# Editing a nanobody against a halobacterial quinol monooxygenase

The target, a quinol monooxygenase from Halobacteria: MWPELSKIVLHASFPIDPDRRDEALELVDDLVEQSQAEDGMIEYRATTDVQDSNVIRFFEQYEDAEAFESHTETAHFQEFEAALPDLLAGEPEVIRFDIDSATELEL

The starting nanobody: QVQLQESGGGLVQAGGSLRLSCTVSGRIYGNYALGWFRQAAGKGREFVAAMNWEDGSTYHTDSVKGRFTISKDSAKNTMYLQMNSLKPEDTAVYYCAHAFLGFIRISSEPYGNWGQGTQVTVSS

Here is the predicted structure of the unmutated complex.
Amino acid sequence: MWPELSKIVLHASFPIDPDRRDEALELVDDLVEQSQAEDGMIEYRATTDVQDSNVIRFFEQYEDAEAFESHTETAHFQEFEAALPDLLAGEPEVIRFDIDSATELEL
Amino acid sequence: QVQLQESGGGLVQAGGSLRLSCTVSGRIYGNYALGWFRQAAGKGREFVAAMNWEDGSTYHTDSVKGRFTISKDSAKNTMYLQMNSLKPEDTAVYYCAHAFLGFIRISSEPYGNWGQGTQVTVSS
Repeated sequence: MWPELSKIVLHASFPIDPDRRDEALELVDDLVEQSQAEDGMIEYRATTDVQDSNVIRFFEQYEDAEAFESHTETAHFQEFEAALPDLLAGEPEVIRFDIDSATELEL
Repeated sequence: QVQLQESGGGLVQAGGSLRLSCTVSGRIYGNYALGWFRQAAGKGREFVAAMNWEDGSTYHTDSVKGRFTISKDSAKNTMYLQMNSLKPEDTAVYYCAHAFLGFIRISSEPYGNWGQGTQVTVSS
């Protein structure tokens, strides 16, 4: 069973320039693959929004704040950080949640 | 696209002062960091100072701490570098750089947009 840990969850949305969408998806695919291998990474997932395929959404869950901080210092995150401003078509939204617990519900 | 334009470079005697400006324009979304880097002839590009645009927090490399001050004018979208007590070793091309998310970085990799640079020459 998982120990009781402070967890960091991020939800981000990035409206992408439609003319640069394929470039953005390739960058994000590489970012996701490398991020999933990081120590302290619980979940790192990117999707497109069903209601707007030019919006990329990130679901991220980290074991703790140190794992999140380490993620932001990786080469793959810094490559994404450098490229993203030229790929955007609107205001990004990044929300951090500091959670006490996470429970998978039985369905 | 984020665009950066530096100005204010020139020739100055040791002990003198200069103020550099970096004006940010173009399509700017979210928070960001603006940094100053410099490159002396035959050398690599080195970090000088940077700021988080929204909260105004700053960091200066040790060799310029106490001599250089970074500031901003939000109405003009302009960052400044006030350089006092200049030394010949401060001679370099000074670059302004932009990084998304406002994290202050001392390496060049996270900075995706760069100005063309402005020459600062400090004579002895």

The site is mostly helical, running from target T72 to D86, and takes in the loop from L88 to P92 and the strand residue F14. The binder's CDR3 lies against the helical part, while its CDR1 meets the loop. Numbering runs sequentially along each chain and follows no antibody scheme.

All structures and binding changes here are computed by a model, not measured. Each candidate makes replacements in the best binder so far, the incumbent, and is compared with it.

1. Would you expect E109Y/P110L to destabilise the complex? Yes, it is predicted to be far less stable. In the incumbent, binder E109 only grazes target Q78 and A82, while P110 rests against target Q78 and E81. The candidate cannot be placed reliably on the target, so its contacts offer no explanation, and neither replacement can be blamed alone.

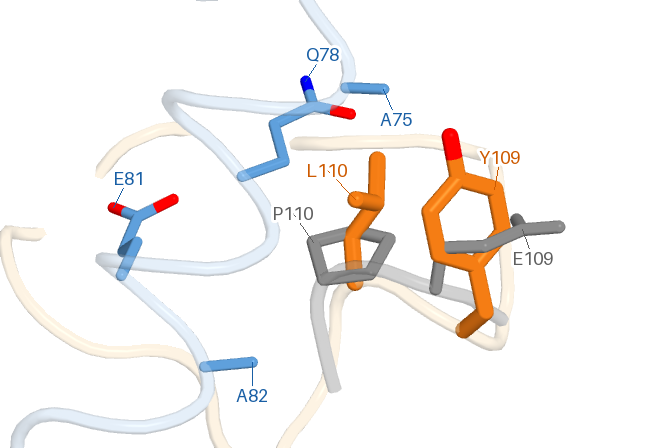
E109Y/P110L beside target A75, Q78, E81 and A82, with old side chains in gray, new ones in orange and target residues in blue. Each close-up shows one of several predicted models, with close polar atoms joined by dashes; the text counts only contacts that most of the models share.

2. How does Y29L/F100H affect binding? Predicted binding is about unchanged. Binder Y29 covers target L88 through E91, but leucine reaches only L88. Binder F100 touches target F14, E81, L84, P85, L88 and P92, but histidine keeps only P85. The binder shifts, losing hydrogen bonds to target E91 and D86. In possible compensation, its R27 bonds to the target's P85 backbone and its L101 meets target L84 and P92. The incumbent stays.

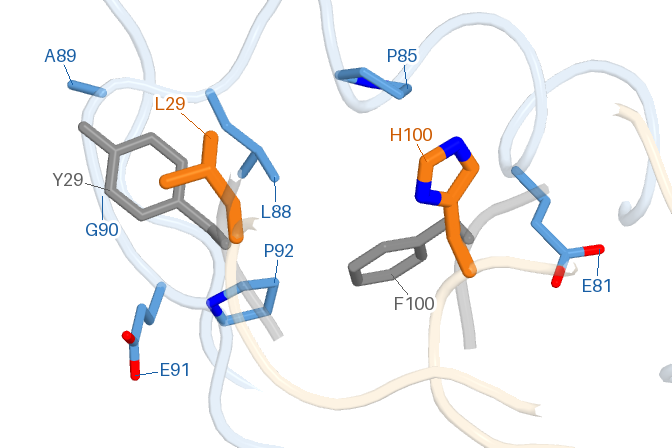
Y29L/F100H with target E81, P85 and L88 through P92.

3. Can R105I be regarded as beneficial for engaging the target? No, it is predicted to be highly detrimental. Binder R105, in CDR3, hydrogen-bonds to the backbone of target T72 and forms a salt bridge with target E81. An isoleucine side chain can do neither, which may be why no dependable bound arrangement emerges.

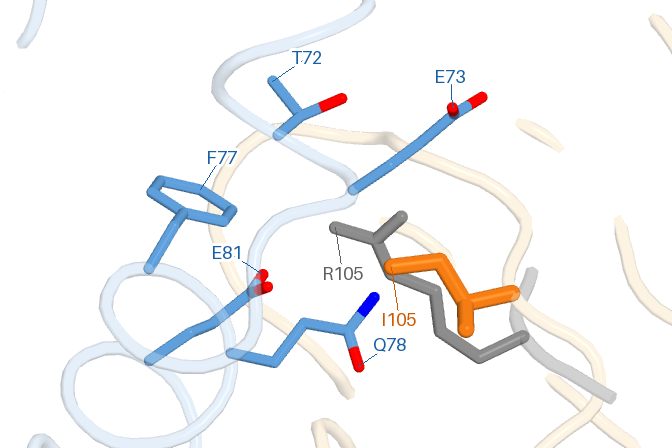
R105I among target T72, E73, F77, Q78 and E81.

4. Does R105K weaken or strengthen the binder's grip? It weakens the predicted grip, and again the binder's placement is uncertain. Lysine keeps the positive charge, so charge alone seems insufficient. Arginine's longer reach and broad guanidinium group may be what let it hold target T72 and E81 together.

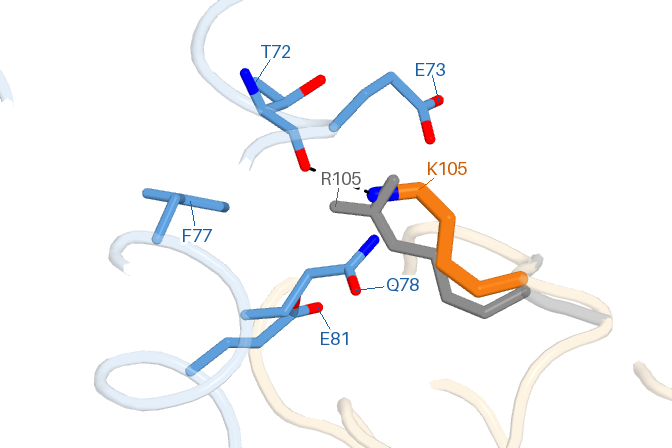
R105K among target T72, E73, F77, Q78 and E81.

5. What is the verdict on S108P: tighter, looser or the same? About the same, as modelled. Neither serine nor proline at this CDR3 position makes lasting contact with the target, and the loop appears to tolerate the more rigid residue. The replacement is not adopted.

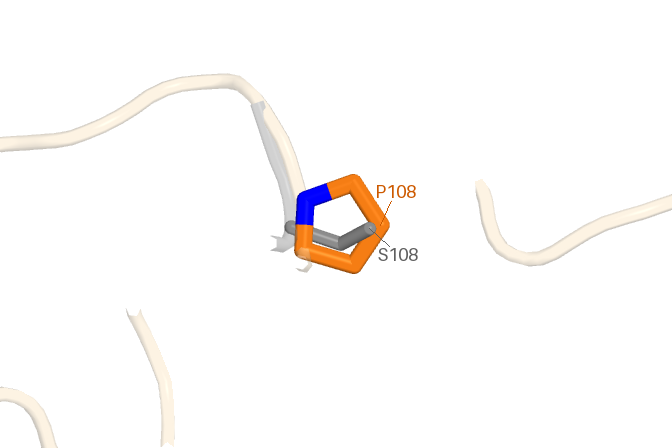
S108P, with no target residue near enough to draw.

6. Would P110D/N113W be expected to destabilise the complex? Yes, severely, according to the prediction. Binder P110 lies against target Q78 and E81, and binder N113 hydrogen-bonds to target D86. Aspartate brings negative charge to an acidic surface, and tryptophan puts bulk in place of a small polar group. Either could be responsible, but the modelled complex is too uncertain to tell.

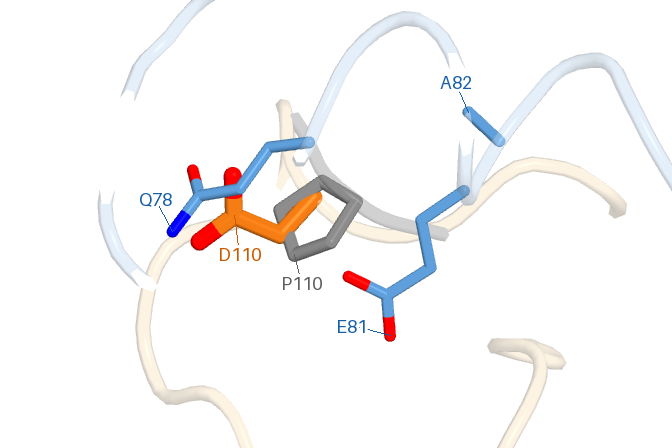
P110D, laid onto the earlier design's pose, near target Q78, E81 and A82.

7. What is the binding outcome of L101F/S107T? Predicted binding is greatly improved. Binder L101 touches only target F77, whereas phenylalanine reaches F14, F77, F80, E81 and L84, although neighbouring binder F100 gives up F14. Position 107 just brushes target Q78 before and after. The likelier source of the gain is therefore the aromatic ring settling into a largely hydrophobic pocket. Both replacements enter the new incumbent.

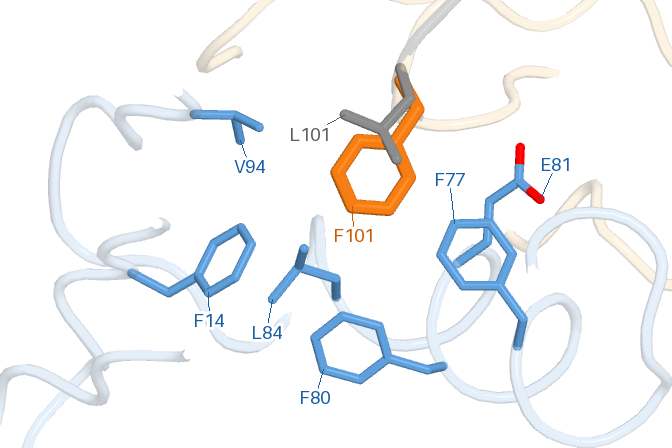
L101F with target F14, F77, F80, E81, L84 and V94.

8. Is I28E/R105S beneficial for engaging the target? No, the model finds it very detrimental. Binder position 28, in CDR1, hardly meets target E91 with either side chain. In this incumbent, R105 bonds to the target's T72 backbone, forms salt bridges with E73 and E81, and leans on Q78. Serine retains only a glancing touch on Q78. That loss probably dominates, though the added negative charge near E91 may contribute.

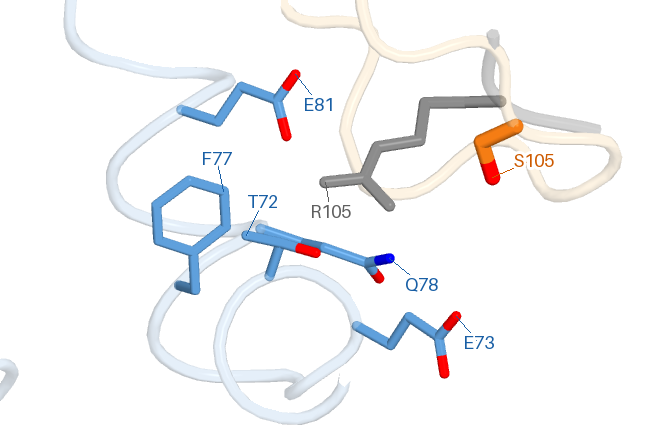
R105S among target T72, E73, F77, Q78 and E81.

9. Does F101L/P110L strengthen or weaken the grip? It is predicted to weaken it greatly. Leucine at binder position 101 keeps target F14, E81 and L84 but loses F77 and F80. Leucine at 110 keeps target Q78 but loses E81. A backbone hydrogen bond from binder Q1 to target D86 also goes. Both positions shed contacts, so the damage may be shared.

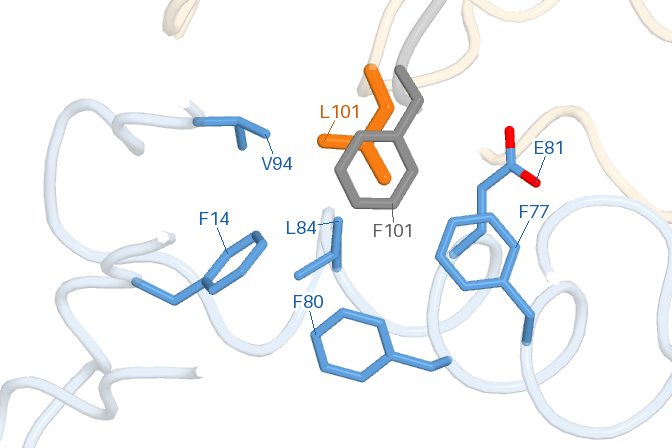
F101L with target F14, F77, F80, E81, L84 and V94.

10. Is binding tighter, looser or the same with S108P in the current incumbent? The prediction is again about the same. Binder position 108 still has no stable partner on the target. Nearby binder P110 slips away from target E81 at no evident cost, and the incumbent stays.

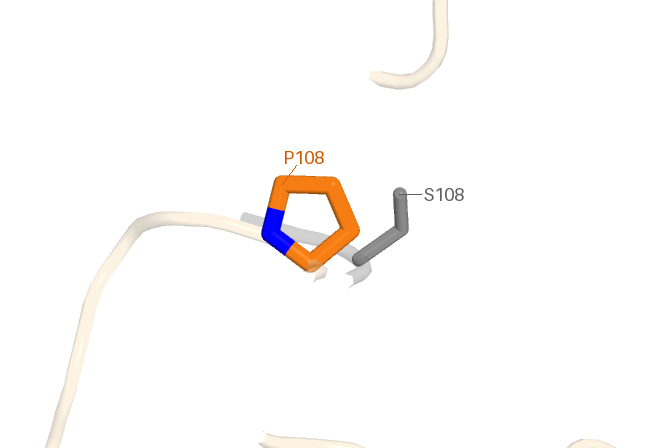
S108P, with no target residue within drawing range.

11. Should we expect Y29W/H98D to destabilise the complex? Yes, the complex is likely destabilised. Tryptophan keeps binder Y29's contacts with target L88 through E91 and adds P92, but lacks its hydrogen bond to the A89 backbone. Aspartate at binder position 98 abandons histidine's contact with target P85, and the bond from binder Q1 to target D86 disappears. Wider coverage of the loop apparently cannot offset the combined changes.

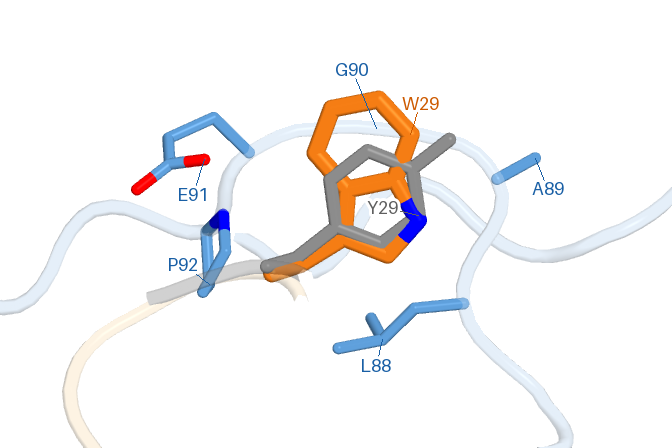
Y29W against the target loop from L88 to P92.

12. How would you characterise binding with R27F/Y111D? It is predicted to be badly impaired, with no credible bound position. Binder R27 and Y111 only skim target A89 and A82, respectively, so their contacts do not explain the result. Both replacements make the binder more negative against an acidic target, and losing the tyrosine might also unsettle CDR3.

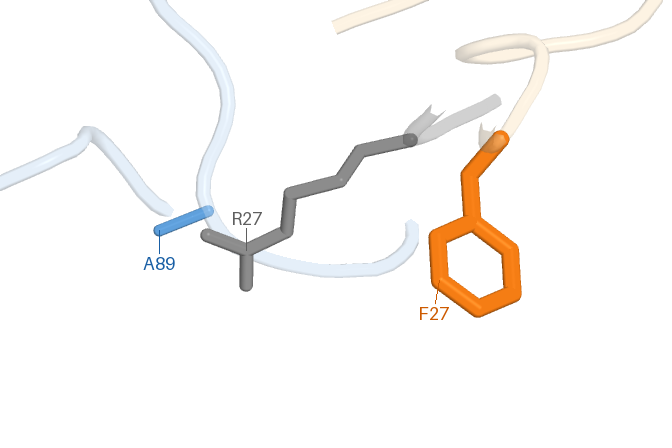
R27F, laid onto the earlier design's pose, near target A89.

13. Can S108P/N113K be considered beneficial for engagement? Yes, it is predicted to help. Binder N113 by now makes only faint contact with target P85 and D86, whereas lysine lies against P85 and forms a salt bridge with D86. Binder F100 gains a backbone hydrogen bond to target E81, while binder Q1 loses its bond to D86. P108 remains out of contact and was neutral alone, which points to the lysine. Both replacements are carried forward.

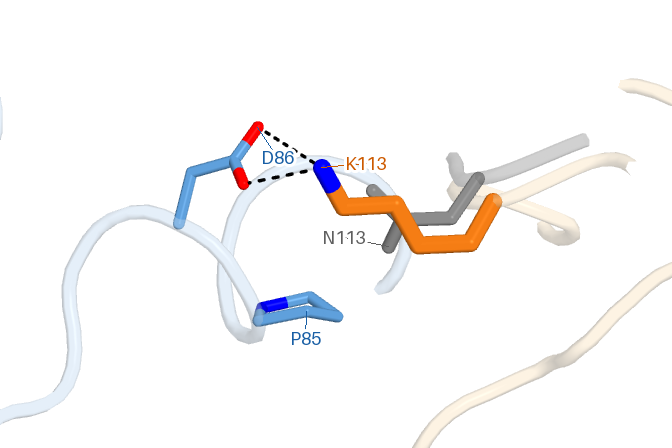
N113K beside target P85 and D86.

14. Does P110E weaken or strengthen the hold on the target? It weakens the modelled hold sharply. Glutamate keeps the contact with target Q78 and even adds a hydrogen bond to it. However, binder F100 and F101 both lose their backbone bonds to target E81, and binder Y29 switches its bond from target G90 to A89. Proline may be holding CDR3 in shape, which would fit the losses in the leucine and aspartate candidates too. Repulsion from E81 could add to the cost.

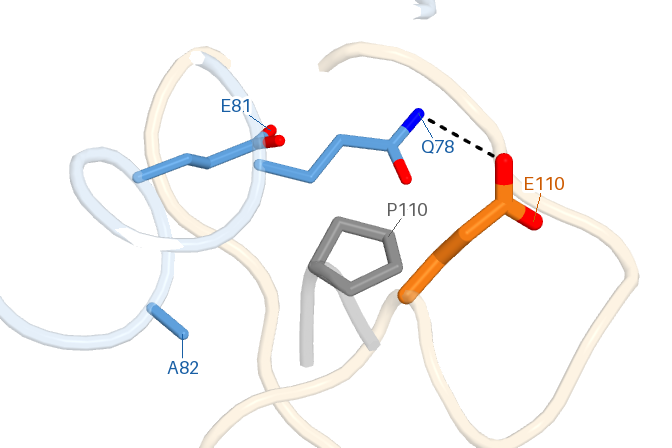
P110E near target Q78, E81 and A82.

15. Tighter, looser or the same: what does F101L give alone? Much looser predicted binding. Binder F101 contacts target F14, F77, F80, E81 and L84, while leucine scarcely reaches F77. The backbone bonds from binder positions 100 and 101 to E81 vanish, and binder Y29 shifts along the target loop. Because T107 is still present, this supports phenylalanine as the source of the gain in candidate 7.

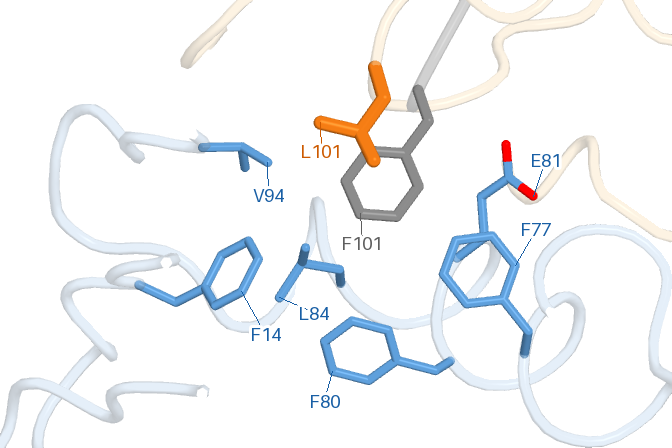
F101L with target F14, F77, F80, E81, L84 and V94.

16. Would you expect G30K/F101W to destabilise the complex? Yes, computed stability falls. Binder G30 makes a backbone hydrogen bond to target E91, which the lysine version merely brushes. Tryptophan at 101 keeps most pocket contacts but trades target F80 for V94. Binder F100 loses its bond to target E81, and binder R105 loses one to target T72. The larger ring may fit less well, but its effect cannot be separated from that of losing the glycine.

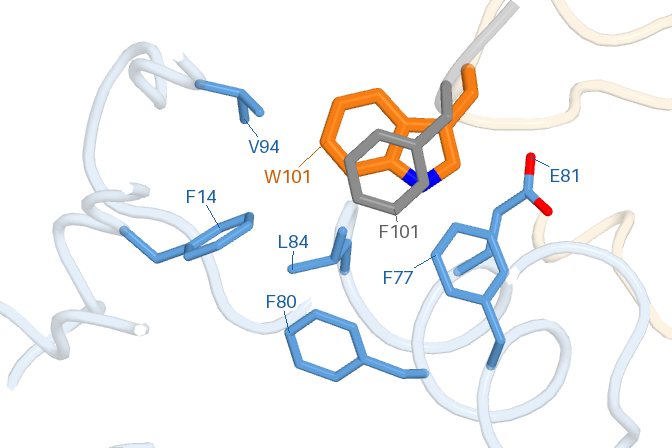
F101W with target F14, F77, F80, E81, L84 and V94.

17. What happens to binding with E109K? Predicted binding improves. Binder E109 makes only marginal contact with target Q78 and A82. Lysine lies along target A75, Q78 and E79 and forms a salt bridge with E79. Reversing the charge plausibly turns repulsion from this acidic helix into attraction. The candidate becomes the incumbent.

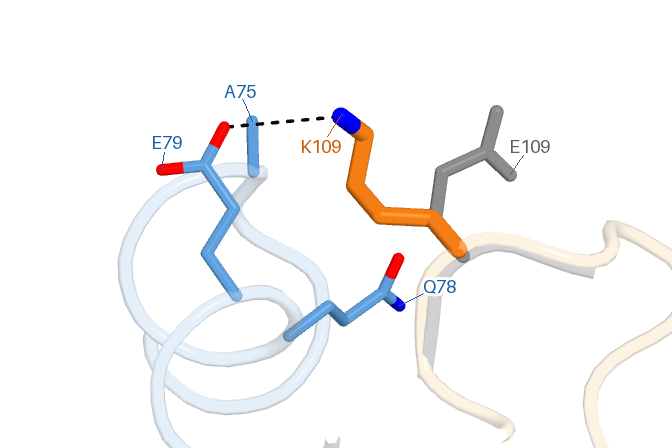
E109K alongside target A75, Q78 and E79.

18. Is F101N/F103V beneficial for engaging the target? No, it is predicted to be strongly detrimental. Asparagine at binder position 101 hydrogen-bonds to target E81 but gives up the ring's packing against F14, F77 and L84. Valine at 103 loses phenylalanine's contacts with target T72 and F77. Binder F100 picks up F14 but loses its backbone bond to E81. Removing both rings from around F77 probably costs far more than a polar contact can repay.

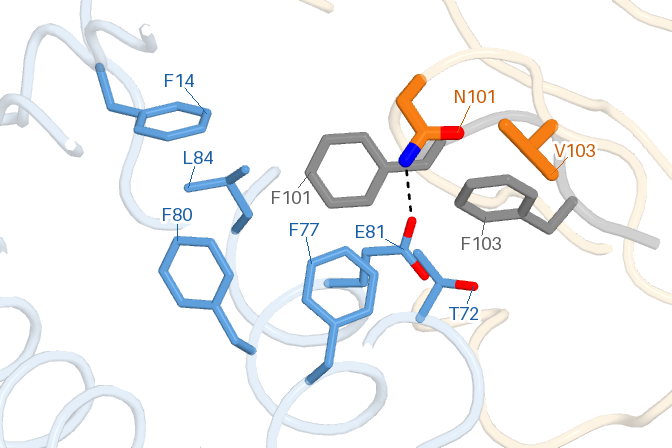
F101N/F103V with target F14, T72, F77, F80, E81 and L84.

The best design overall is candidate 17, which carries L101F/S107T/S108P/E109K/N113K. Its interface is modelled with confidence, and it is predicted to bind far better than the starting nanobody.

Its sequence: QVQLQESGGGLVQAGGSLRLSCTVSGRIYGNYALGWFRQAAGKGREFVAAMNWEDGSTYHTDSVKGRFTISKDSAKNTMYLQMNSLKPEDTAVYYCAHAFFGFIRITPKPYGKWGQGTQVTVSS

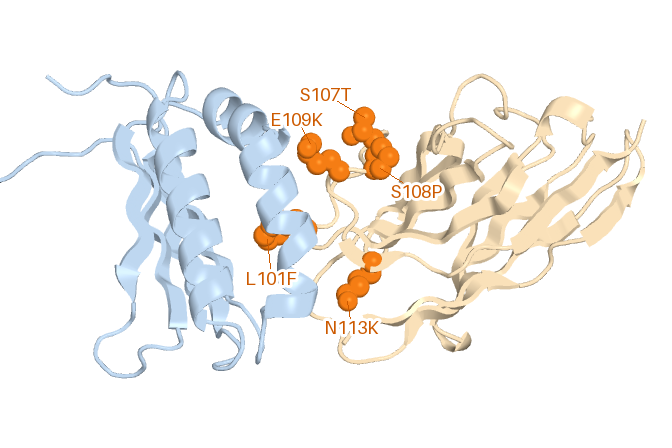
The whole final complex, with the target in pale blue, the binder in pale orange and side chains that differ from the start as orange spheres.

For this target, the predictions favor an aromatic core with positive charges around it. Binder position 101 does best with phenylalanine, in the pocket formed by target F14, F77 and L84. Beside it, binder F103 covers target T72 and F77, while binder F100 and Y29 extend the interface to the target's L88–P92 loop, although that pair could be replaced together at little predicted cost. Around the core, the predictions favor arginine at 105 near target T72, lysine at 109 for target E79, lysine at 113 for target D86, and proline at 110 against target Q78. Position 108 accepts serine or proline.

They argue against putting leucine or a small polar residue at 101, replacing R105 even with lysine, and removing P110. Every candidate that introduced an acidic residue also fared worse, though most carried a second replacement. An extra hydrogen bond looks like a poor trade here if it costs the aromatic packing or the binder's backbone bonds to target E81.